Scientist: The target is nucleoside diphosphate kinase: MERTLVMIKPDGVERNLIGKIINIFEEKGLKVVAIKKLRLTKEQAKAFYIVHKDRPFYESLTDYISSGSVVAIVFEGENAIKKVREIMGATDPKDAEEGTIRKLFGLNKEKNTVHGSDSPESAKKEINFFFSESELIAAE
The starting binder is a nanobody, numbered sequentially along its chain: EVQLVESGGGLVQAGGSLGLSCSASGLIFSEYEMGWYRQAPGKQREFVARISTYGSTNYADTVKGRFTISRDNAKNTVYLQMNSLKPEDTAVYYCSSDDGYLETYWGQGTLVTVSS

Here is the predicted structure of the unmutated complex.
């Protein structure tokens, strides 16, 4: 069973989409292992997105992600990383597939509701960013 | 300036195969998620496949098992291998590049026609 990190971004939290988003993932067979609501500091946002440190959008992205509360969720399932990214849809909501989270709820490319890990390596780093081992309690 | 140039389109019989490529310039290719979309006459552009900077792939349900996306960062090129083609795959195919945040770039498209 594979684990991945989903983060509901400030635009999703502010609009009370937490429950709707979790339900969509659970209906597709993904299991919630851990969940945490928090407000990231700018420095924490910069650490989370460190892979983008040399990109021109880094400051704007990290300002945005620290601008309100987020919800971090560890999901588990077969091919969870790929499955989550299929359910999320394309980055720009205009281009997202019908039925995906970003098509249903995304406002624009910046405020696109959700983040999901893009690889096993990034999933491990991102999960450990938000959760300690004691917080990662498997269903069994 | 960023340019994406598709090639490999053409006429092919149903059941056949076709390989598309997209050459990118003016960007640091390894930092972009690459993708393919298609647009049939009178329809909205639809997602076909994407490949992350790590190499993780996603496909539309209508093409799973028939199409394969791949990338060669040394050549700044993304590919779409299309097998078992059907007439409904007829469309203009567009290459896309996405920085994961604000920038999306598109190619001009290459026409694929699948005859019955």
């Amino acid at each position: 069973m594979e684990r991945t990190l989903v983060m509901i971004k400030p635009d999703g939290v502010e609009r009370n989409l937490i429950g709707k988003i979790i339900n969509i993932f659970e209906e597709k067979g993904l299991k919630v292992v851990a969940i945490k609501k928090l407000r990231l500091t700018k420095e924490q946002a910069k650490a989370f997105y460190i892979v983008h440190k040399d990109r021109p959008f880094y400051e704007s992205l990290t300002d945005y992600i620290s601008s309100g509360s987020v919800v971090a969720i560890v999901f588990e399932g077969e091919n969870a990383i790929k499955k989550v990214r299929e359910i999320m849809g394309a980055t720009d909501p205009k281009d997202a597939e019908e039925g995906t989270i970003r098509k249903l709820f995304g406002l624009n490319k910046e405020k696109n509701t959700v983040h999901g890990s893009d690889s096993p390596e990034s999933a491990k780093k991102e999960i450990n960013f938000f959760f300690s081992e004691s917080e990662l309690i498997a269903a069994e | 300036e960023v340019q994406l140039v598709e090639s490999g389109g053409g006429l092919v019989q149903a059941g056949g195969s076709l390989g598309l490529s997209c050459s990118a310039s003016g960007l640091i290719f390894s930092e972009y998620e690459m993708g393919w979309y298609r647009q049939a006459p009178g329809k909205q552009r639809e997602f076909v496949a994407r490949i992350s900077t790590y190499g993780s792939t996603n496909y539309a349900d209508t093409v799973k098992g028939r199409f394969t996306i791949s990338r060669d960062n040394a050549k700044n090129t993304v590919y779409l291998q299309m097998n078992s083609l059907k007439p409904e795959d007829t469309a203009v195919y567009y290459c896309s590049s996405d920085d994961g945040y604000l920038e999306t770039y598109w190619g001009q498209g290459t026409l694929v026609t699948v005859s019955s």
How does it sit?

Colleague: All three CDRs and part of the framework meet the target. CDR1 reaches target R55 and R85, CDR2 lies along target K82, E86, E97 and S119, and CDR3 touches target F57, L61, T91 and K109. Framework residues contact target D95 and E97. Every structure and binding effect here is computed, and none is measured.

Scientist: The first step makes E33P in CDR1 and R50I in CDR2. E33 forms a salt bridge with target R85, while R50 bonds to that residue's backbone and pairs with target E97. What happens?

Colleague: A large predicted loss, with no reliable pose. Neither replacement can form a salt bridge, and proline may also distort the backbone. The start remains the working design.

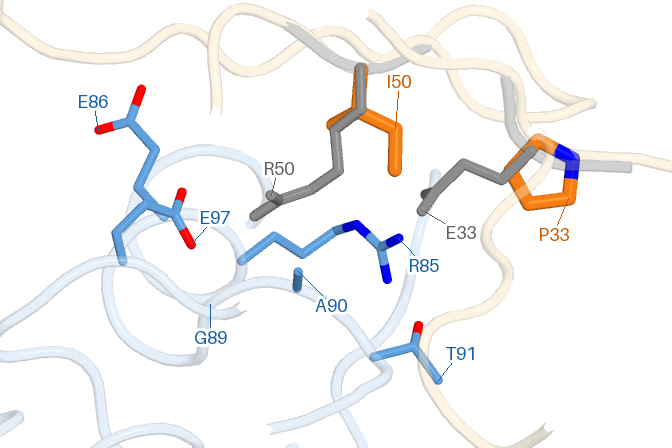
R50I and E33P overlaid on the earlier pose near target R85 and E97, with old side chains gray, new ones orange and target residues blue. Dashes in these pictures mark polar contacts in a single prediction; a bond that most other predictions lack is treated as absent in the text.

Scientist: What about Y32E in CDR1 with T104I in CDR3? Y32 hydrogen-bonds to target R55, and T104 to target K109.

Colleague: That gives a predicted gain and becomes the working design. E32 only grazes target R55, while I104 rests against target T91 and K109. Binder R50 and N58 lose bonds to the target backbone, but L102 and E103 add packing. Isoleucine may suit the nonpolar parts of threonine and lysine, though neither substitution is tested alone.

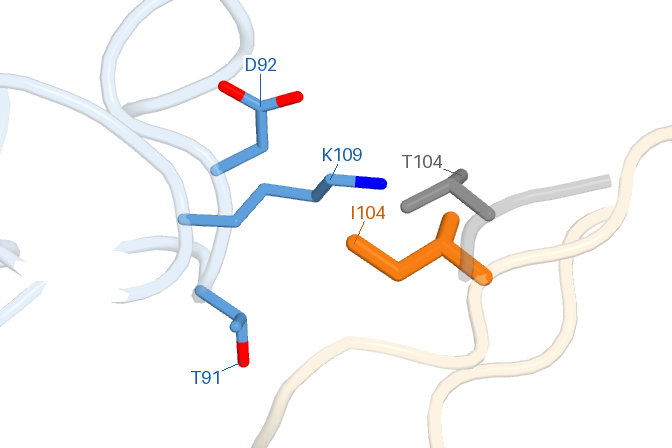
T104I beside target T91, D92 and K109.

Scientist: Next come Y54H in CDR2 and D98I in CDR3. Y54 lies against target D118, S119 and P120, and D98 hydrogen-bonds to target T91.

Colleague: The predicted loss is large, and the binder has no dependable placement. Isoleucine cannot keep the side-chain hydrogen bond, and histidine offers a smaller ring. Either could matter.

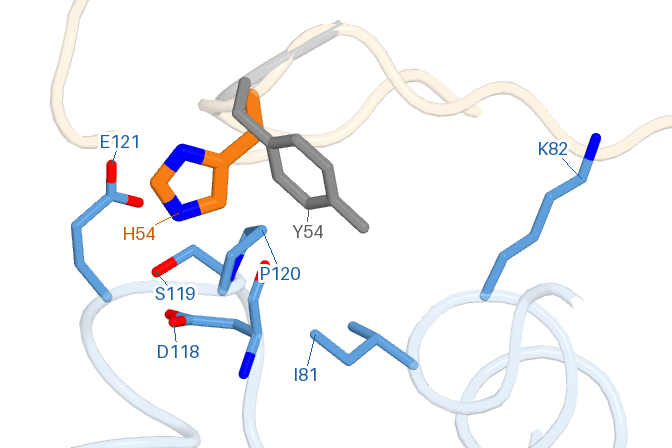
Y54H overlaid on the earlier pose near target D118, S119 and P120.

Scientist: And S52T in CDR2 with L102D in CDR3? S52 has no lasting target contact. L102 packs against target K109 and bonds to it through its own backbone.

Colleague: Together they bring a large predicted loss and an uncertain pose. Aspartate might seem a match for lysine, but it gives up leucine's nonpolar surface. Threonine could also disturb its own loop.

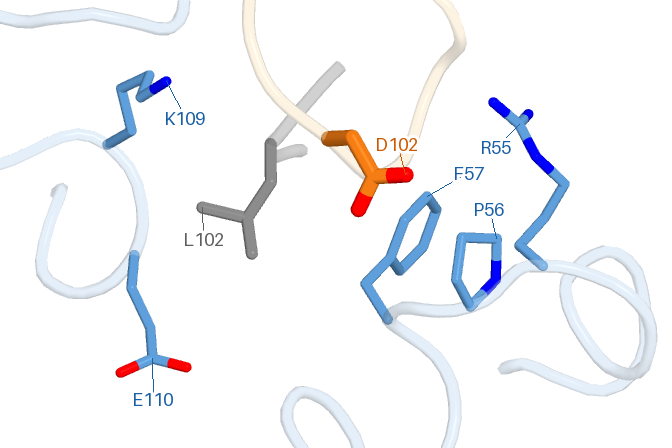
L102D overlaid on the earlier pose near target F57, K109 and E110.

Scientist: Suppose Y54W and D98Q replace the tyrosine by target P120 and the aspartate bonded to target T91.

Colleague: A large loss is predicted, with no trustworthy pose. Both keep some of the old chemistry but are bigger, so size or bonding geometry may matter.

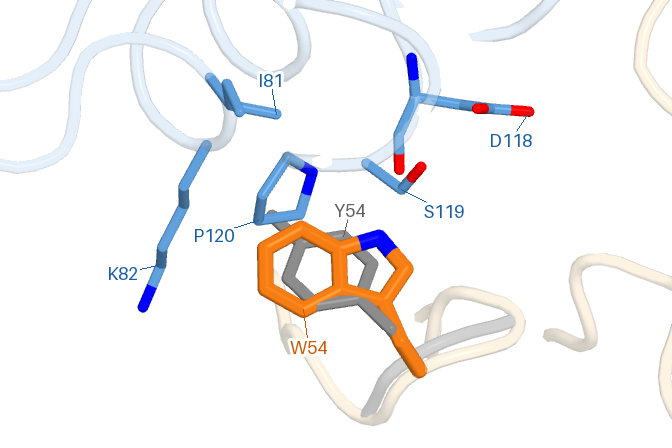
Y54W overlaid on the earlier pose near target D118, S119 and P120.

Scientist: How about S56Y in CDR2 and G100T in CDR3? S56 just brushes target K82, and G100 does the same to target T91.

Colleague: The pair earns a predicted gain and is carried forward. Y56 lies against target I81 and K82, whereas T100 only skims target H52 and T91. Binder Y101 gains bonds to target S60, though D99 loses a salt bridge to target R55. The new ring plausibly covers surface that serine leaves bare, but its share is not isolated.

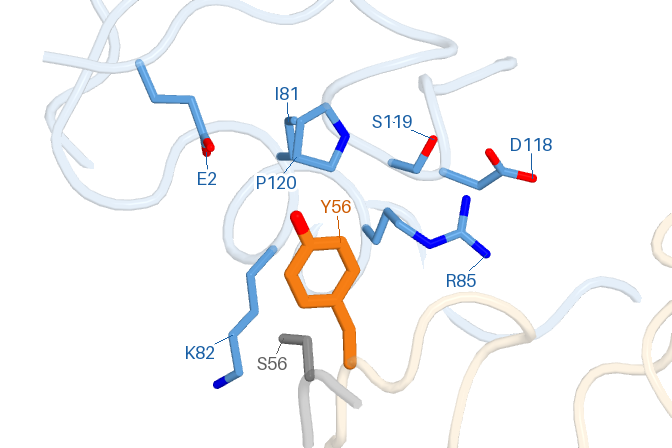
S56Y beside target I81 and K82.

Scientist: Now N58S in CDR2, with T100R and Y101I in CDR3. N58 touches target E86 and bonds to target E97, and T100 makes little contact. Y101 packs against target F57, S60, L61 and E110, bonding to all but F57.

Colleague: This is a predicted gain, and all three enter the working design. S58 hydrogen-bonds to target E86. R100 pairs with target D118, despite lying against the like-charged target R85. I101 nestles among target Y49, H52, F57 and L61. Binder D99 and E103 both bridge to target R55 as E31 lets go. Nonpolar packing and new charge pairs may outweigh the lost hydrogen bonds.

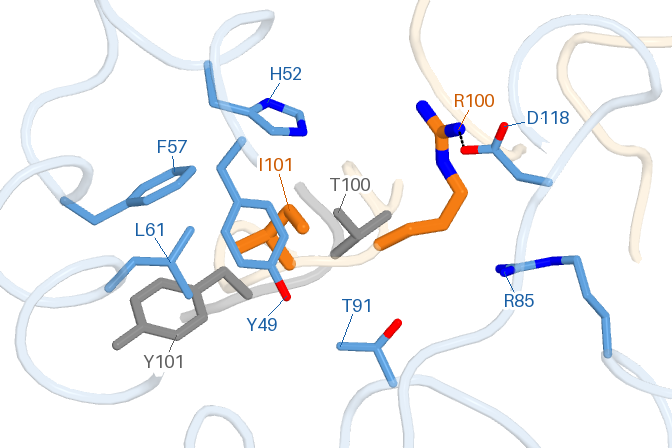
Y101I and T100R among target Y49, H52, F57, L61, R85 and D118.

Scientist: What do Y56G and I101Y do? Y56 rests on target K82, and I101 sits in that largely nonpolar cluster.

Colleague: They cause a large predicted loss. G56 makes no steady contact, and Y101 reaches target F57 and L61 but misses Y49 and H52. Reduced packing at either site could be responsible.

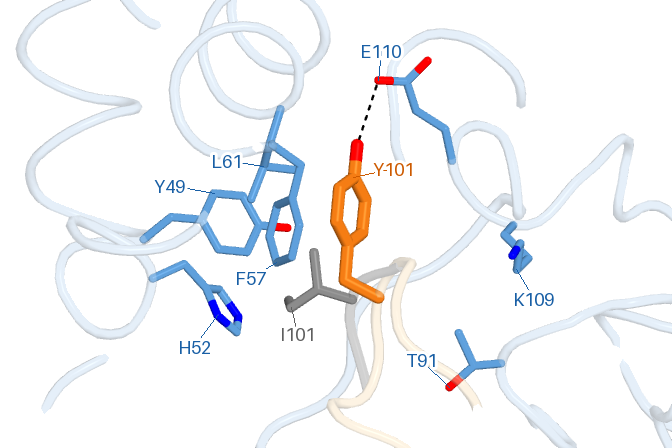
I101Y near target Y49, H52, F57 and L61.

Scientist: Take Y54H, Y56N and D99R. The binder tyrosines cover target S119, P120 and K82, and CDR3's D99 pairs with target R55.

Colleague: The result is a large predicted loss without a settled pose. Arginine probably turns attraction to target R55 into repulsion, while both CDR2 side chains shrink.

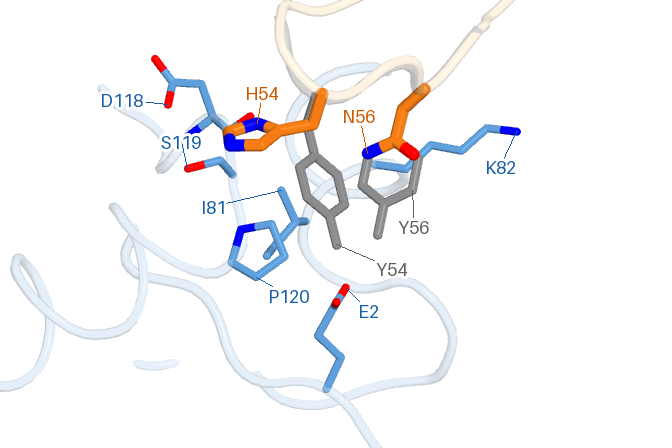
Y54H and Y56N overlaid on the earlier pose near target K82, S119 and P120.

Scientist: And D99A with R100V, where the old residues bridge to target R55 and D118 respectively?

Colleague: Predicted binding suffers a large loss, and placement is unclear. The loop's net charge is unchanged, which suggests that individual pairings, or the reach of these side chains, matter.

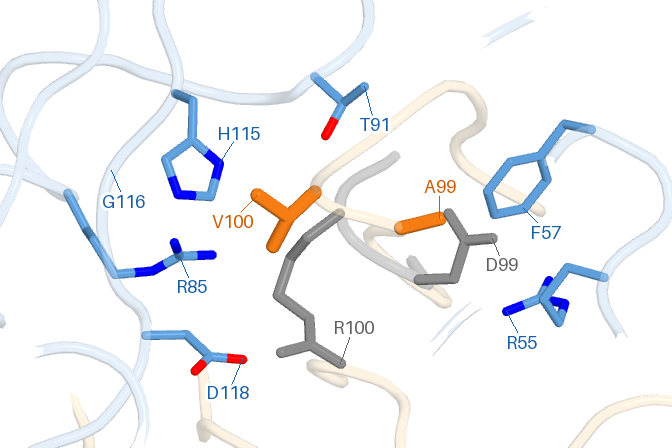
R100V and D99A near target R55, R85 and D118.

Scientist: Then Y54R and E103D? Y54 lies on target S119 and P120. CDR3's E103 pairs with target R55 and touches target F57.

Colleague: They produce a large predicted loss, with no convincing pose. Aspartate keeps the charge but may fall short of its partner, and arginine removes a ring from beside the target's proline.

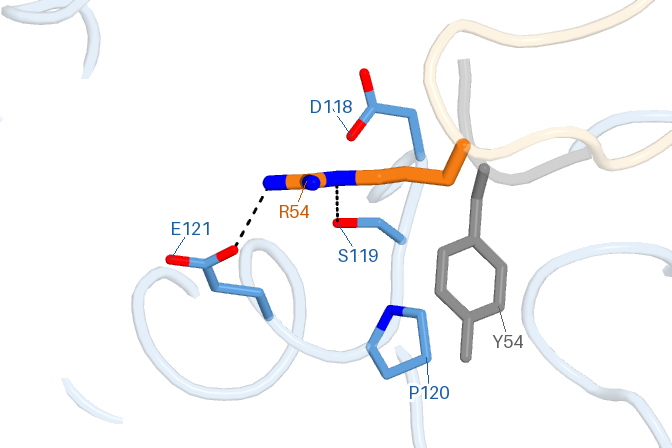
Y54R near target D118, S119, P120 and E121.

Scientist: What of S58N with D99N? S58 bonds to target E86, and D99 to target R55.

Colleague: The prediction is a large loss. N58 touches target E86 without the hydrogen bond, and N99 hardly reaches target R55 or F57. Binder T57 also loses its backbone bond to target K82. Since asparagine closely matches aspartate in shape, the missing charge is a likely contributor.

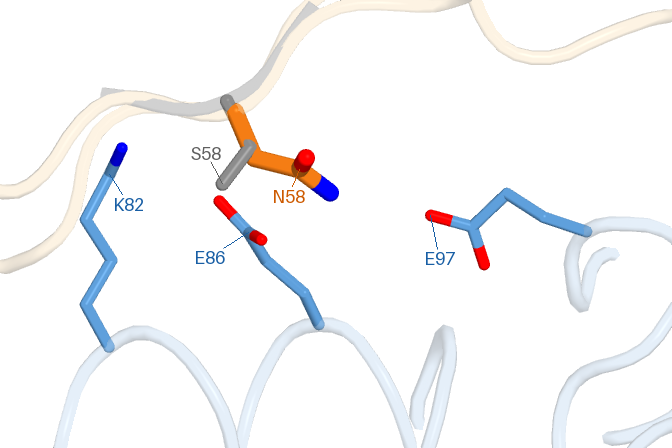
S58N near target K82, E86 and E97.

Scientist: Pair S58N with D98I instead, changing the residues bonded to target E86 and T91.

Colleague: That too means a large predicted loss, now with the pose in doubt. Earlier designs dock with N58, so I suspect D98I more, though it never appears alone.

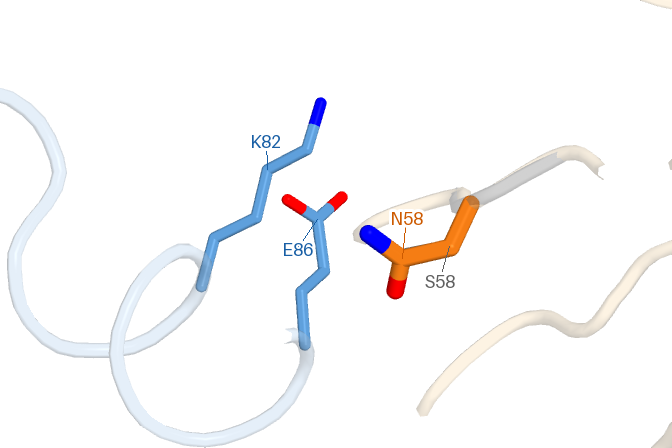
S58N overlaid on the earlier pose near target K82 and E86.

Scientist: How do R100G and L102T fare? R100 meets target R85 and D118, while L102 packs against target F57, K109 and E110.

Colleague: They come out as a large predicted loss. G100 makes a backbone bond to target R102, and T102 keeps only target E110. Binder D98 and I101 gain hydrogen bonds, but E103 loses its salt bridge and I104 some packing. The new bonds apparently cannot replace the lost side-chain contacts.

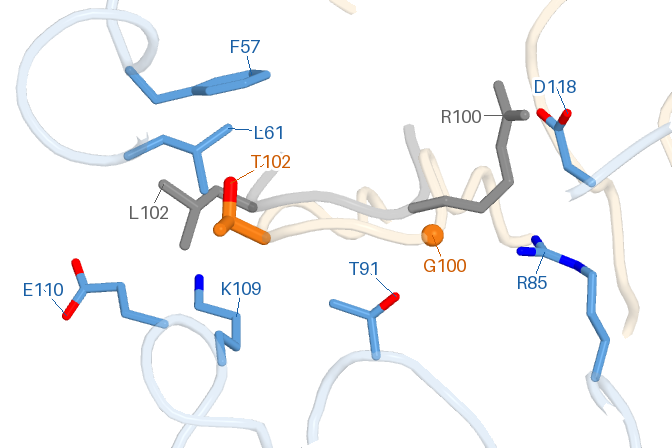
L102T and R100G near target F57, R85, K109, E110 and D118.

Scientist: Consider R50F and L102V. R50 pairs with target E97, and L102 spans target F57, K109 and E110.

Colleague: A large predicted loss follows, with no well-defined pose. Phenylalanine cannot pair with the acid, and valine, though nonpolar, may lack leucine's reach.

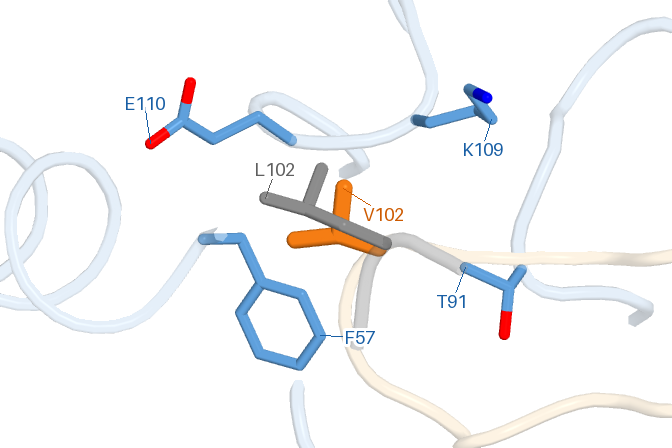
L102V near target F57, K109 and E110.

Scientist: What about Y54F and E103L? Y54 sits on target S119 and P120, and E103 contacts target R55 and F57.

Colleague: These amount to a large predicted loss. F54 keeps its packing, and L103 still touches target F57 but cannot bridge to R55. Binder T57 and S58 also lose contacts. The salt bridge is the clearer suspect, though tyrosine's hydroxyl may count in ways the contacts don't show.

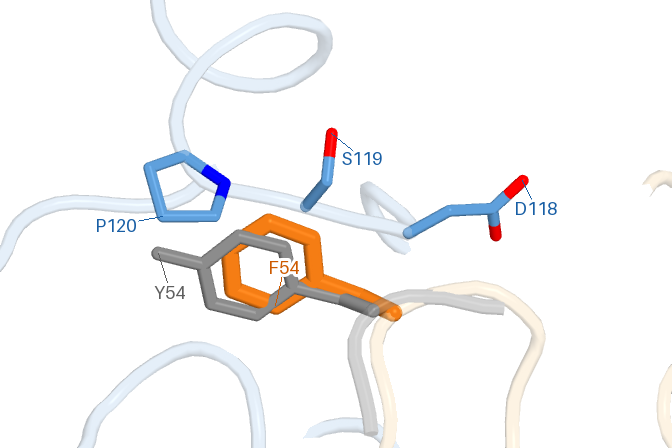
Y54F beside target D118, S119 and P120.

Scientist: And Y54M with I104Q? Y54 covers target S119 and P120, and I104 lies against target T91, D92 and K109.

Colleague: The predicted loss is large, and no pose is secure. Flexible side chains replace a ring and a compact nonpolar group, probably loosening the fit.

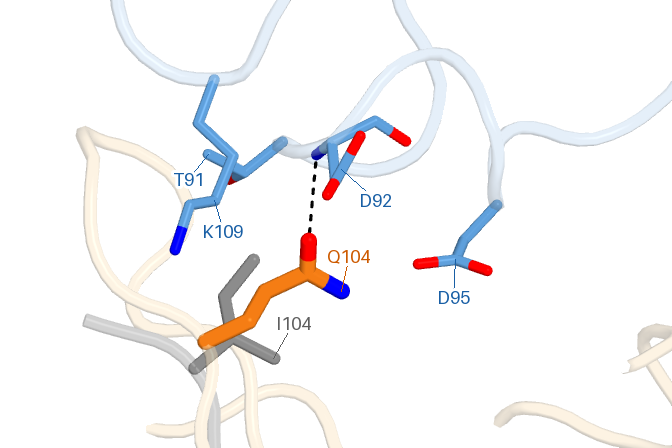
I104Q near target T91, D92, D95 and K109.

Scientist: Which design is best overall?

Colleague: The one carrying Y32E, S56Y, N58S, G100R, Y101I and T104I, a large predicted gain over the start with a confidently modelled interface: EVQLVESGGGLVQAGGSLGLSCSASGLIFSEEEMGWYRQAPGKQREFVARISTYGYTSYADTVKGRFTISRDNAKNTVYLQMNSLKPEDTAVYYCSSDDRILEIYWGQGTLVTVSS

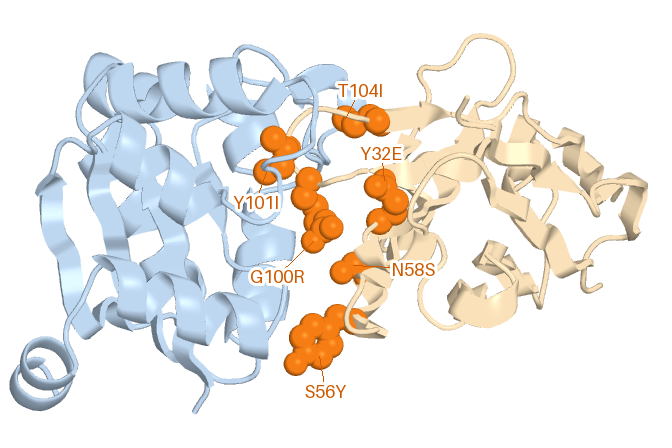
The final complex, with the target pale blue, the binder pale orange and side chains that differ from the start as orange spheres.

Scientist: So what does this target want from a binder?

Colleague: The predictions favor nonpolar packing flanked by matched charges. In CDR3, that means I101 among target Y49, H52, F57 and L61, with L102 and I104 against target K109. Binder acids D99 and E103 meet target R55, and E33 meets target R85. Binder arginines 45, 50 and 100 pair with target D95, E97 and D118.

They also favor binder tyrosines at 54 and 56, over target P120 and K82, with S58 and D98 hydrogen-bonding to target E86 and T91. Framework Y37, F47 and W106 rest on target D95 and E97, but are never varied.

Designs that remove the tested charge pairs, shorten L102 or replace Y54 or D98 all show predicted losses, so those are the changes to avoid. Because substitutions always come in groups, each single-position preference remains an inference.